Our target is a NUDIX hydrolase from Rhodobacterales, with this sequence: MSYTYDFPRPSVTTDILVFSIRDGKLQVLLIERKFDPHKGAWAIPGGFVQMDEDLETGALRELQEETGLSGIPIRQLGAYGAPERDPRGRVITIAFIALVPSDDLIAQGGSDAQDARWFPLDALPPLAFDHAQILADGRARLASDVTPSIQERALVAFDFLPESFTLSQAQLVFETLRGEEMDKRNFRKWLSNSWEIEDTGEKSTGGRHRPAALFRLKR

We start from an 89-residue minibinder: PVFNVRIELPDGRAVEADAKMEDDKAEARLELPDGRIADVTIDKEKRMFLIQVKIDGKIVMLHAPEEDGGLPLTVKLYSGDKVTISRIQ

The site includes the target's N-terminal stretch, M1 to P8, and a patch formed by S11, F48, V91 and the loop around R88, with F35 nearby. The binder lays residues 72 to 76 along the N-terminal stretch, pairing backbone to backbone as strands do in a sheet. Its fifth and sixth strands meet the patch, while its E45 and K46 form salt bridges.

All the structures here are computed, so every effect on binding is a prediction rather than a measurement. We compare each variant with the parent sequence, meaning the best design up to that point. Edits are always in the binder.

Let's begin with R47K, Q52L and Y78H. R47 has no stable partner, Q52 hydrogen-bonds to the backbone of target R88, and Y78 rests against target F7 and P8. The variant ranks far lower and cannot be placed reliably on the target. Leucine cannot make the glutamine's hydrogen bond, and histidine offers a smaller, more polar ring than tyrosine. Either could matter, but we cannot separate the three edits.

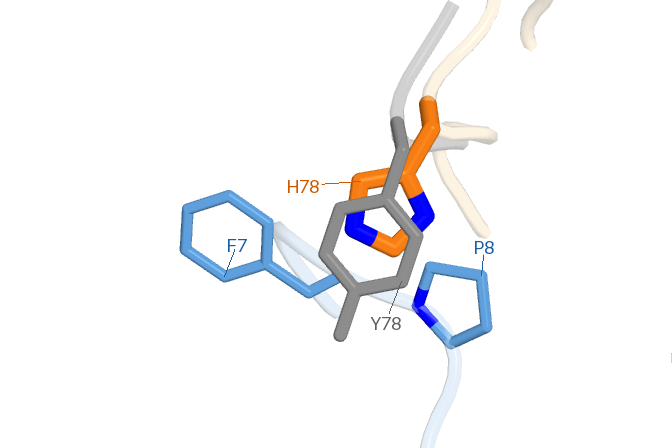
Y78H beside target F7 and P8, with the old side chain in gray, the new one in orange and target residues in blue. Here and below, any dashes link polar atoms that lie close in one sampled model; a bond that most other predictions lack is treated as absent in the text.

Next come A64P and P65A, which move a proline back one place in the sixth strand. Neither original residue makes a lasting contact. The modelled interaction gets stronger, and this becomes the parent sequence. P64 now sits against target S11 and F48, while A65 stays out of contact. Binder L62 gains a backbone hydrogen bond to target S11 and, along with L50, reaches target R88; binder V60 and M61 give up contacts. Since proline restricts the backbone, moving it may reset how this strand meets the patch.

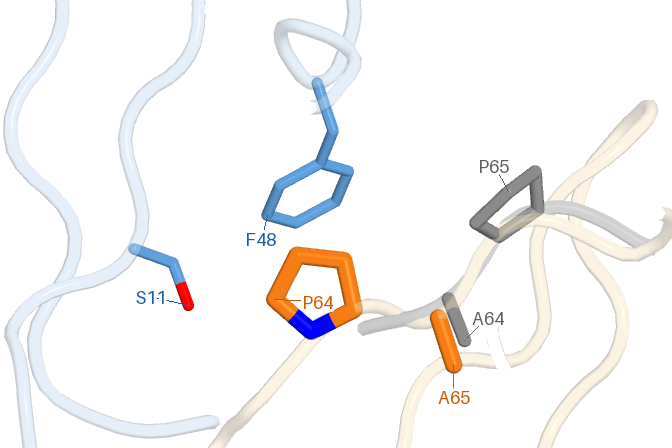
A64P and P65A near target S11 and F48, with the old binder superimposed on the new pose.

Now take D24K with L62V. D24 is a loop residue with no regular partner. L62 has that hydrogen bond to target S11 and leans on target R88 and G89. This is a much poorer predicted binder, with no dependable bound arrangement. The shorter, branched valine may fit the patch badly, though the charge reversal at 24 could also contribute.

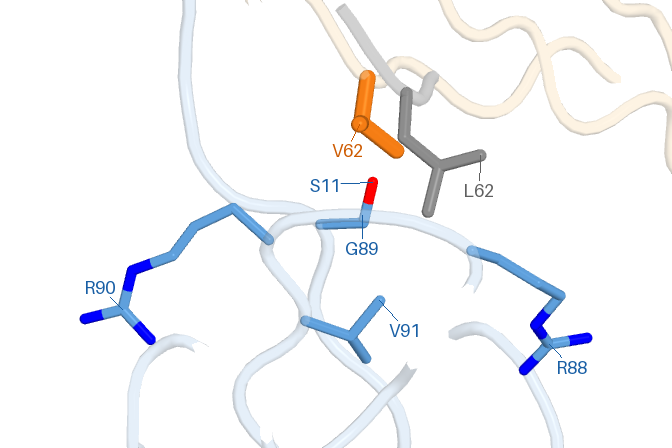
L62V with target S11 and R88 through V91.

What about L62F alone, replacing the same leucine beside target S11, R88 and G89? Predicted affinity increases, and we carry the edit forward. F62 preserves the leucine's contacts and adds target F48 and V91. Elsewhere, binder H63 hydrogen-bonds to target R9, and binder V75 meets target P8, although binder L50 leaves target R88. The credit belongs to this one edit, probably because the flat ring covers hydrophobic surface that leucine cannot reach.

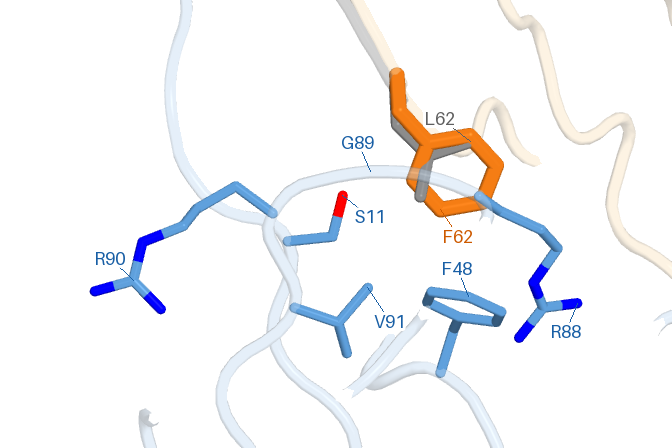
L62F among target S11, F48, R88, G89 and V91.

L50W changes a leucine in the fifth strand that lies against target F48. The modelled interaction gets much weaker. Tryptophan still touches F48, but the hydrogen bonds from binder F62 to target S11 and from binder H63 to target R9 disappear, as does binder M48's contact with target Q50. In this setting, the bulky ring seems to disturb its neighbours without finding a new partner.

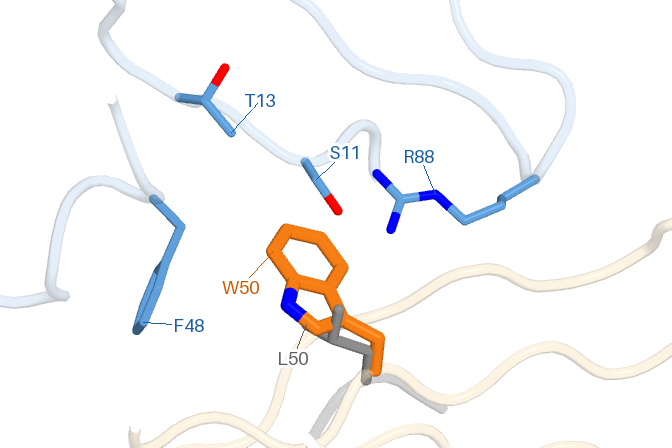
L50W with target S11, T13, F48 and R88.

Consider E66M, L73I and V75T together. E66 touches target Q50 and hydrogen-bonds to the backbone of target M51. L73 lies over target Y3 and Y5, and V75 over target Y5 and P8. Predicted affinity decreases. I73 holds both tyrosines, but M66 loses the hydrogen bond and T75 loses Y5. Binder M48 and H63 again let go of target Q50 and R9. A plausible reading is that we have removed a useful polar group at 66 and added one to a hydrophobic contact at 75.

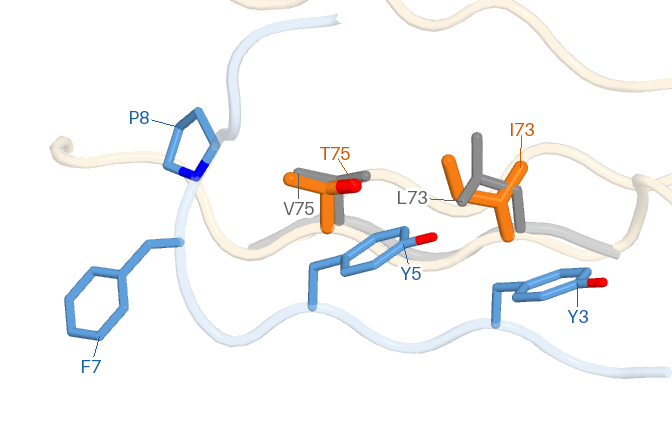
V75T and L73I alongside target Y3, Y5, F7 and P8.

Now pair D43Q with L50W. D43 has no consistent contact, and L50, remember, touches target F48. The variant ranks about level with the parent sequence, which we keep. W50 reaches both F48 and R88 on the target, and Q43 grazes target F35. Against that, binder K46, M48 and V75 lose their respective contacts with target G46, Q50 and P8. Compared with L50W alone, D43Q offsets a large penalty, perhaps by letting the tryptophan settle differently. Its own faint contact hardly explains the effect.

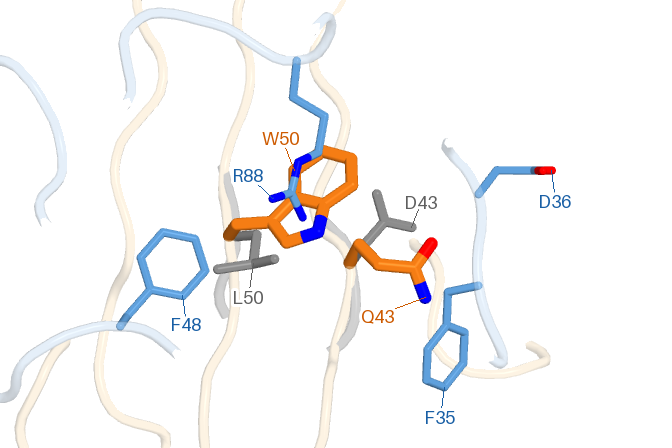
L50W and D43Q with target F35, D36, F48 and R88.

D24L puts a hydrophobic side chain in place of a loop aspartate that has no settled partner. Predicted affinity is essentially unchanged, and the edit is left behind. L24 does meet target F35, so an added contact need not bring an advantage. This one may simply be too peripheral.

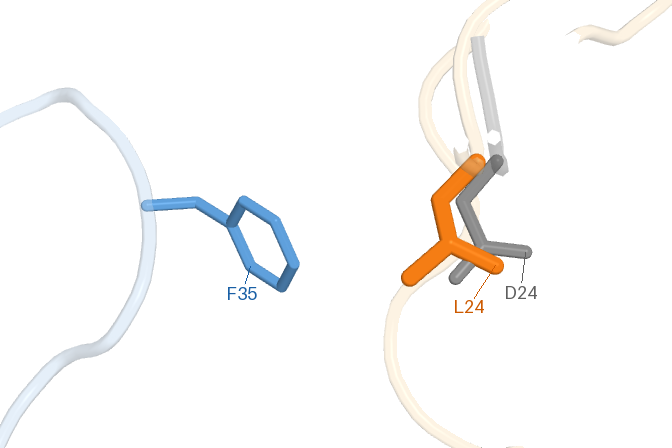
D24L next to target F35.

The next variant combines P64S, G70W and K76M. P64 contacts target S11 and F48, G70 just brushes target Y3, and K76 pairs its backbone with target Y5 while touching target D6. The result is a far poorer predicted binder. W70 reaches target Y3 and M51, and M76 preserves the lysine's contacts, but S64 loses S11. Binder F62 picks up packing there, while binder M48 and H63 lose target Q50 and R9. Giving up proline's rigidity could be costly, as could forcing tryptophan into a loop position held by glycine.

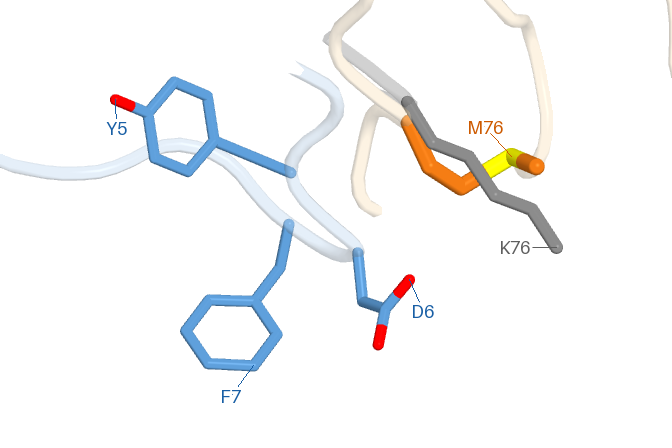
K76M beside target Y5, D6 and F7.

Then we have F62S, P64A and S86E. F62 spans target F48, R88, G89 and V91 and hydrogen-bonds to target S11. P64 touches target S11 and F48, and S86 has no persistent contact. This variant ranks lower. S62 retains only G89 and adds a hydrogen bond to the backbone of target R90. A64 stays on F48 and takes over the backbone bond to S11, while E86 finds no partner. Other contacts shift, with binder Q52 bonding to target P87, for instance, but the gains probably cannot replace the buried ring and the proline.

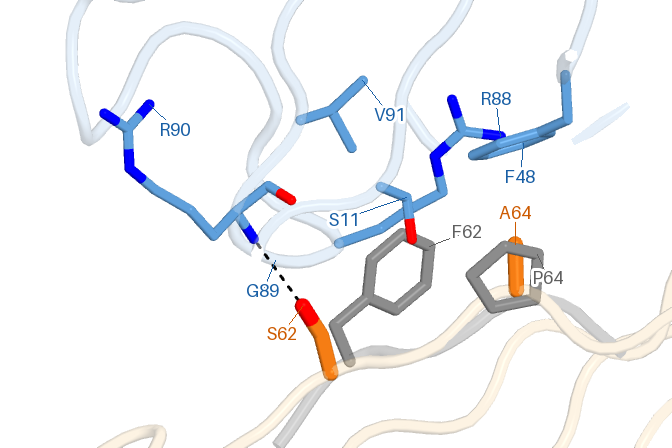
F62S and P64A with target S11, F48 and R88 through V91.

Now try D43Q, L50W and M61L. In the parent sequence, L50 meets target F48, while neither D43 nor M61 holds a contact. The modelled interaction gets stronger, and all three edits enter the parent sequence. W50 bridges target F48 and R88, Q43 skims target F35, and binder F62 adds packing against target S11. Binder K46 and M48 lose target G46 and Q50. Since D43Q with L50W is neutral, M61L makes the difference in this background, yet L61 has no stable contact with the target. It may act through the binder's own packing; notice that binder V75 keeps target P8 this time.

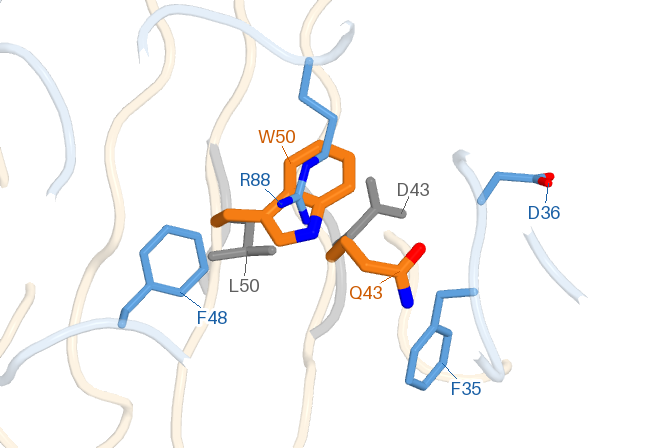
L50W and D43Q near target F35, D36, F48 and R88.

K44Y and G69V alter two residues on the fringe: K44 lightly touches target F35, and G69 does the same with target M1 and Y3. Predicted affinity decreases. Both replacements remain marginal contacts, while binder E45 regains a salt bridge with target R33 and binder K46 its hydrogen bond to target G46. The contacts don't explain the result, though valine might strain a loop shape that glycine allows.

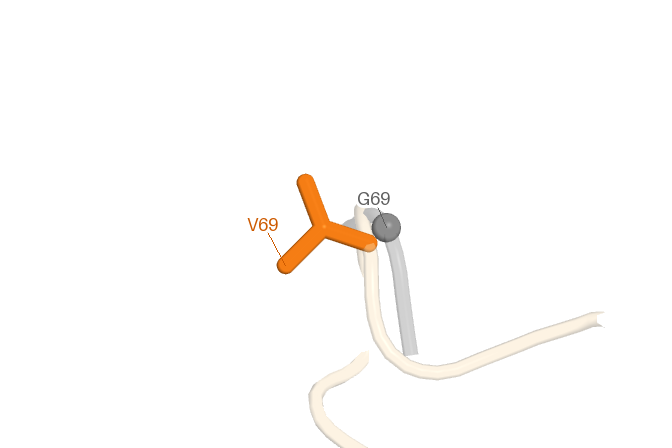
G69V, with no target residue near enough to be drawn.

Turn to K44I, W50Y and F62E. K44 grazes target F35, W50 lies across target F48 and R88, and F62 contacts target S11, F48, R88, G89 and V91. The variant falls far down the ranking, and no trustworthy complex emerges. A likely cause is the cost of burying a charged glutamate against hydrophobic surface, even with an arginine nearby. The other two edits may share the blame.

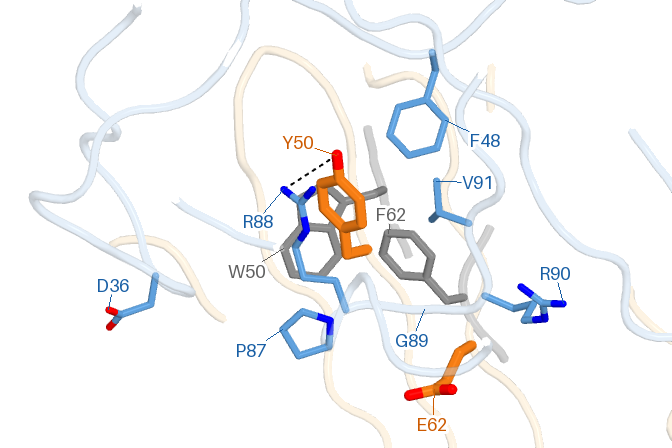
F62E and W50Y with target D36, F48 and P87 through V91.

Another variant brings together M48Y, G70I and L73F. M48 sits against target F48, G70 skims target Y3, and L73 covers target Y3 and Y5. The modelled interaction gets far weaker. Y48 stays on target F48, but I70 has no lasting partner, and F73 keeps only target Y3. The losses spread: binder W50 leaves target F48, and binder F62 and E66 lose their respective hydrogen bonds to target S11 and M51. All three replacements are bulkier, so they may push the binder out of its close fit, though we cannot single one out.

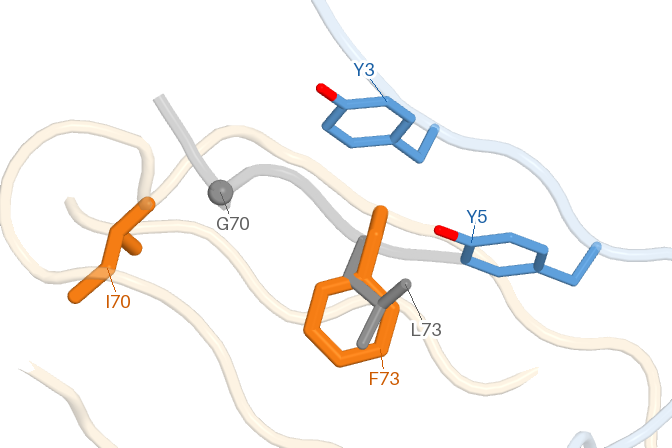
L73F and G70I with target Y3 and Y5.

Now look at F62W with P72D. F62 occupies the patch around target F48 and V91, while P72 rests on target S2 and pairs its backbone with target Y3. We get a much poorer predicted binder, whose position on the target is too uncertain to read contacts from. Tryptophan may be too large at 62, or aspartate may loosen the loop leading into the paired strand, or both.

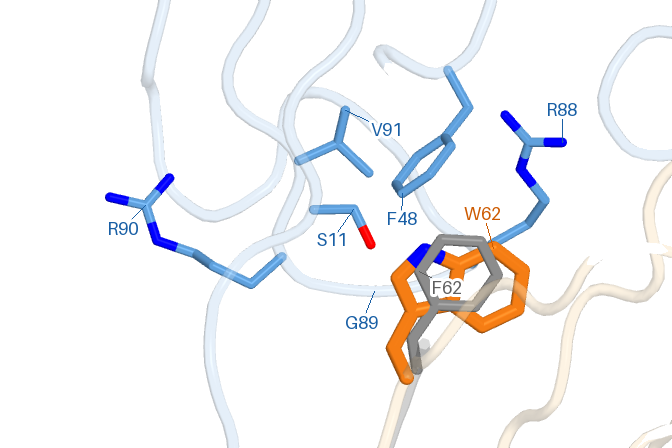
F62W among target S11, F48, R88, G89 and V91.

The best design overall therefore carries D43Q, L50W, M61L, L62F, A64P and P65A. It ranks far higher than the start, and its interface is predicted with confidence. Here is its sequence: PVFNVRIELPDGRAVEADAKMEDDKAEARLELPDGRIADVTIQKEKRMFWIQVKIDGKIVLFHPAEEDGGLPLTVKLYSGDKVTISRIQ

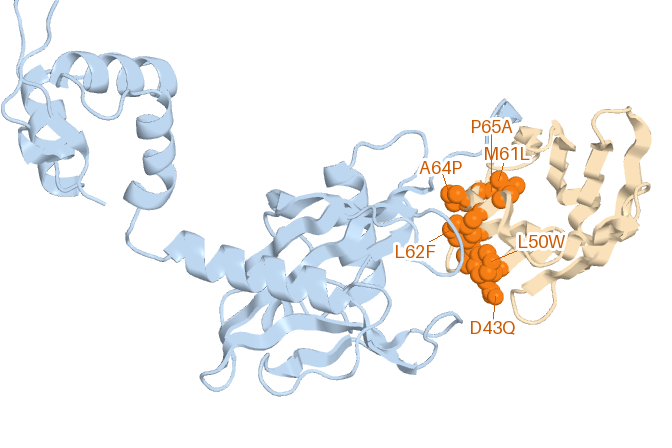
The whole final complex, with the target in pale blue, the binder in pale orange and side chains that differ from the start as orange spheres.

So what does this target want? The predictions favor a binder strand paired with the backbone of target Y3 and Y5, with binder L73, V75 and Y78 supplying hydrophobic cover for the rings along that stretch. At the patch around target F48, they favor phenylalanine at binder position 62 and proline at 64, the latter introduced together with alanine at 65. Tryptophan at 50 is favored in the company of Q43 and L61, and strongly disfavored alone. Around this core, the best model keeps polar side chains: binder Q52 and E66 bond to the backbone of target R88 and M51, and binder E45 forms a salt bridge with target R88.

The predictions disfavor variants with a small, charged or oversized residue at 62, and those that replace the prolines at 64 and 72, the leucine at 73 or the loop glycines at 69 and 70. Those warnings come from combined edits, so hold them more loosely than the predicted preference for phenylalanine over leucine at 62.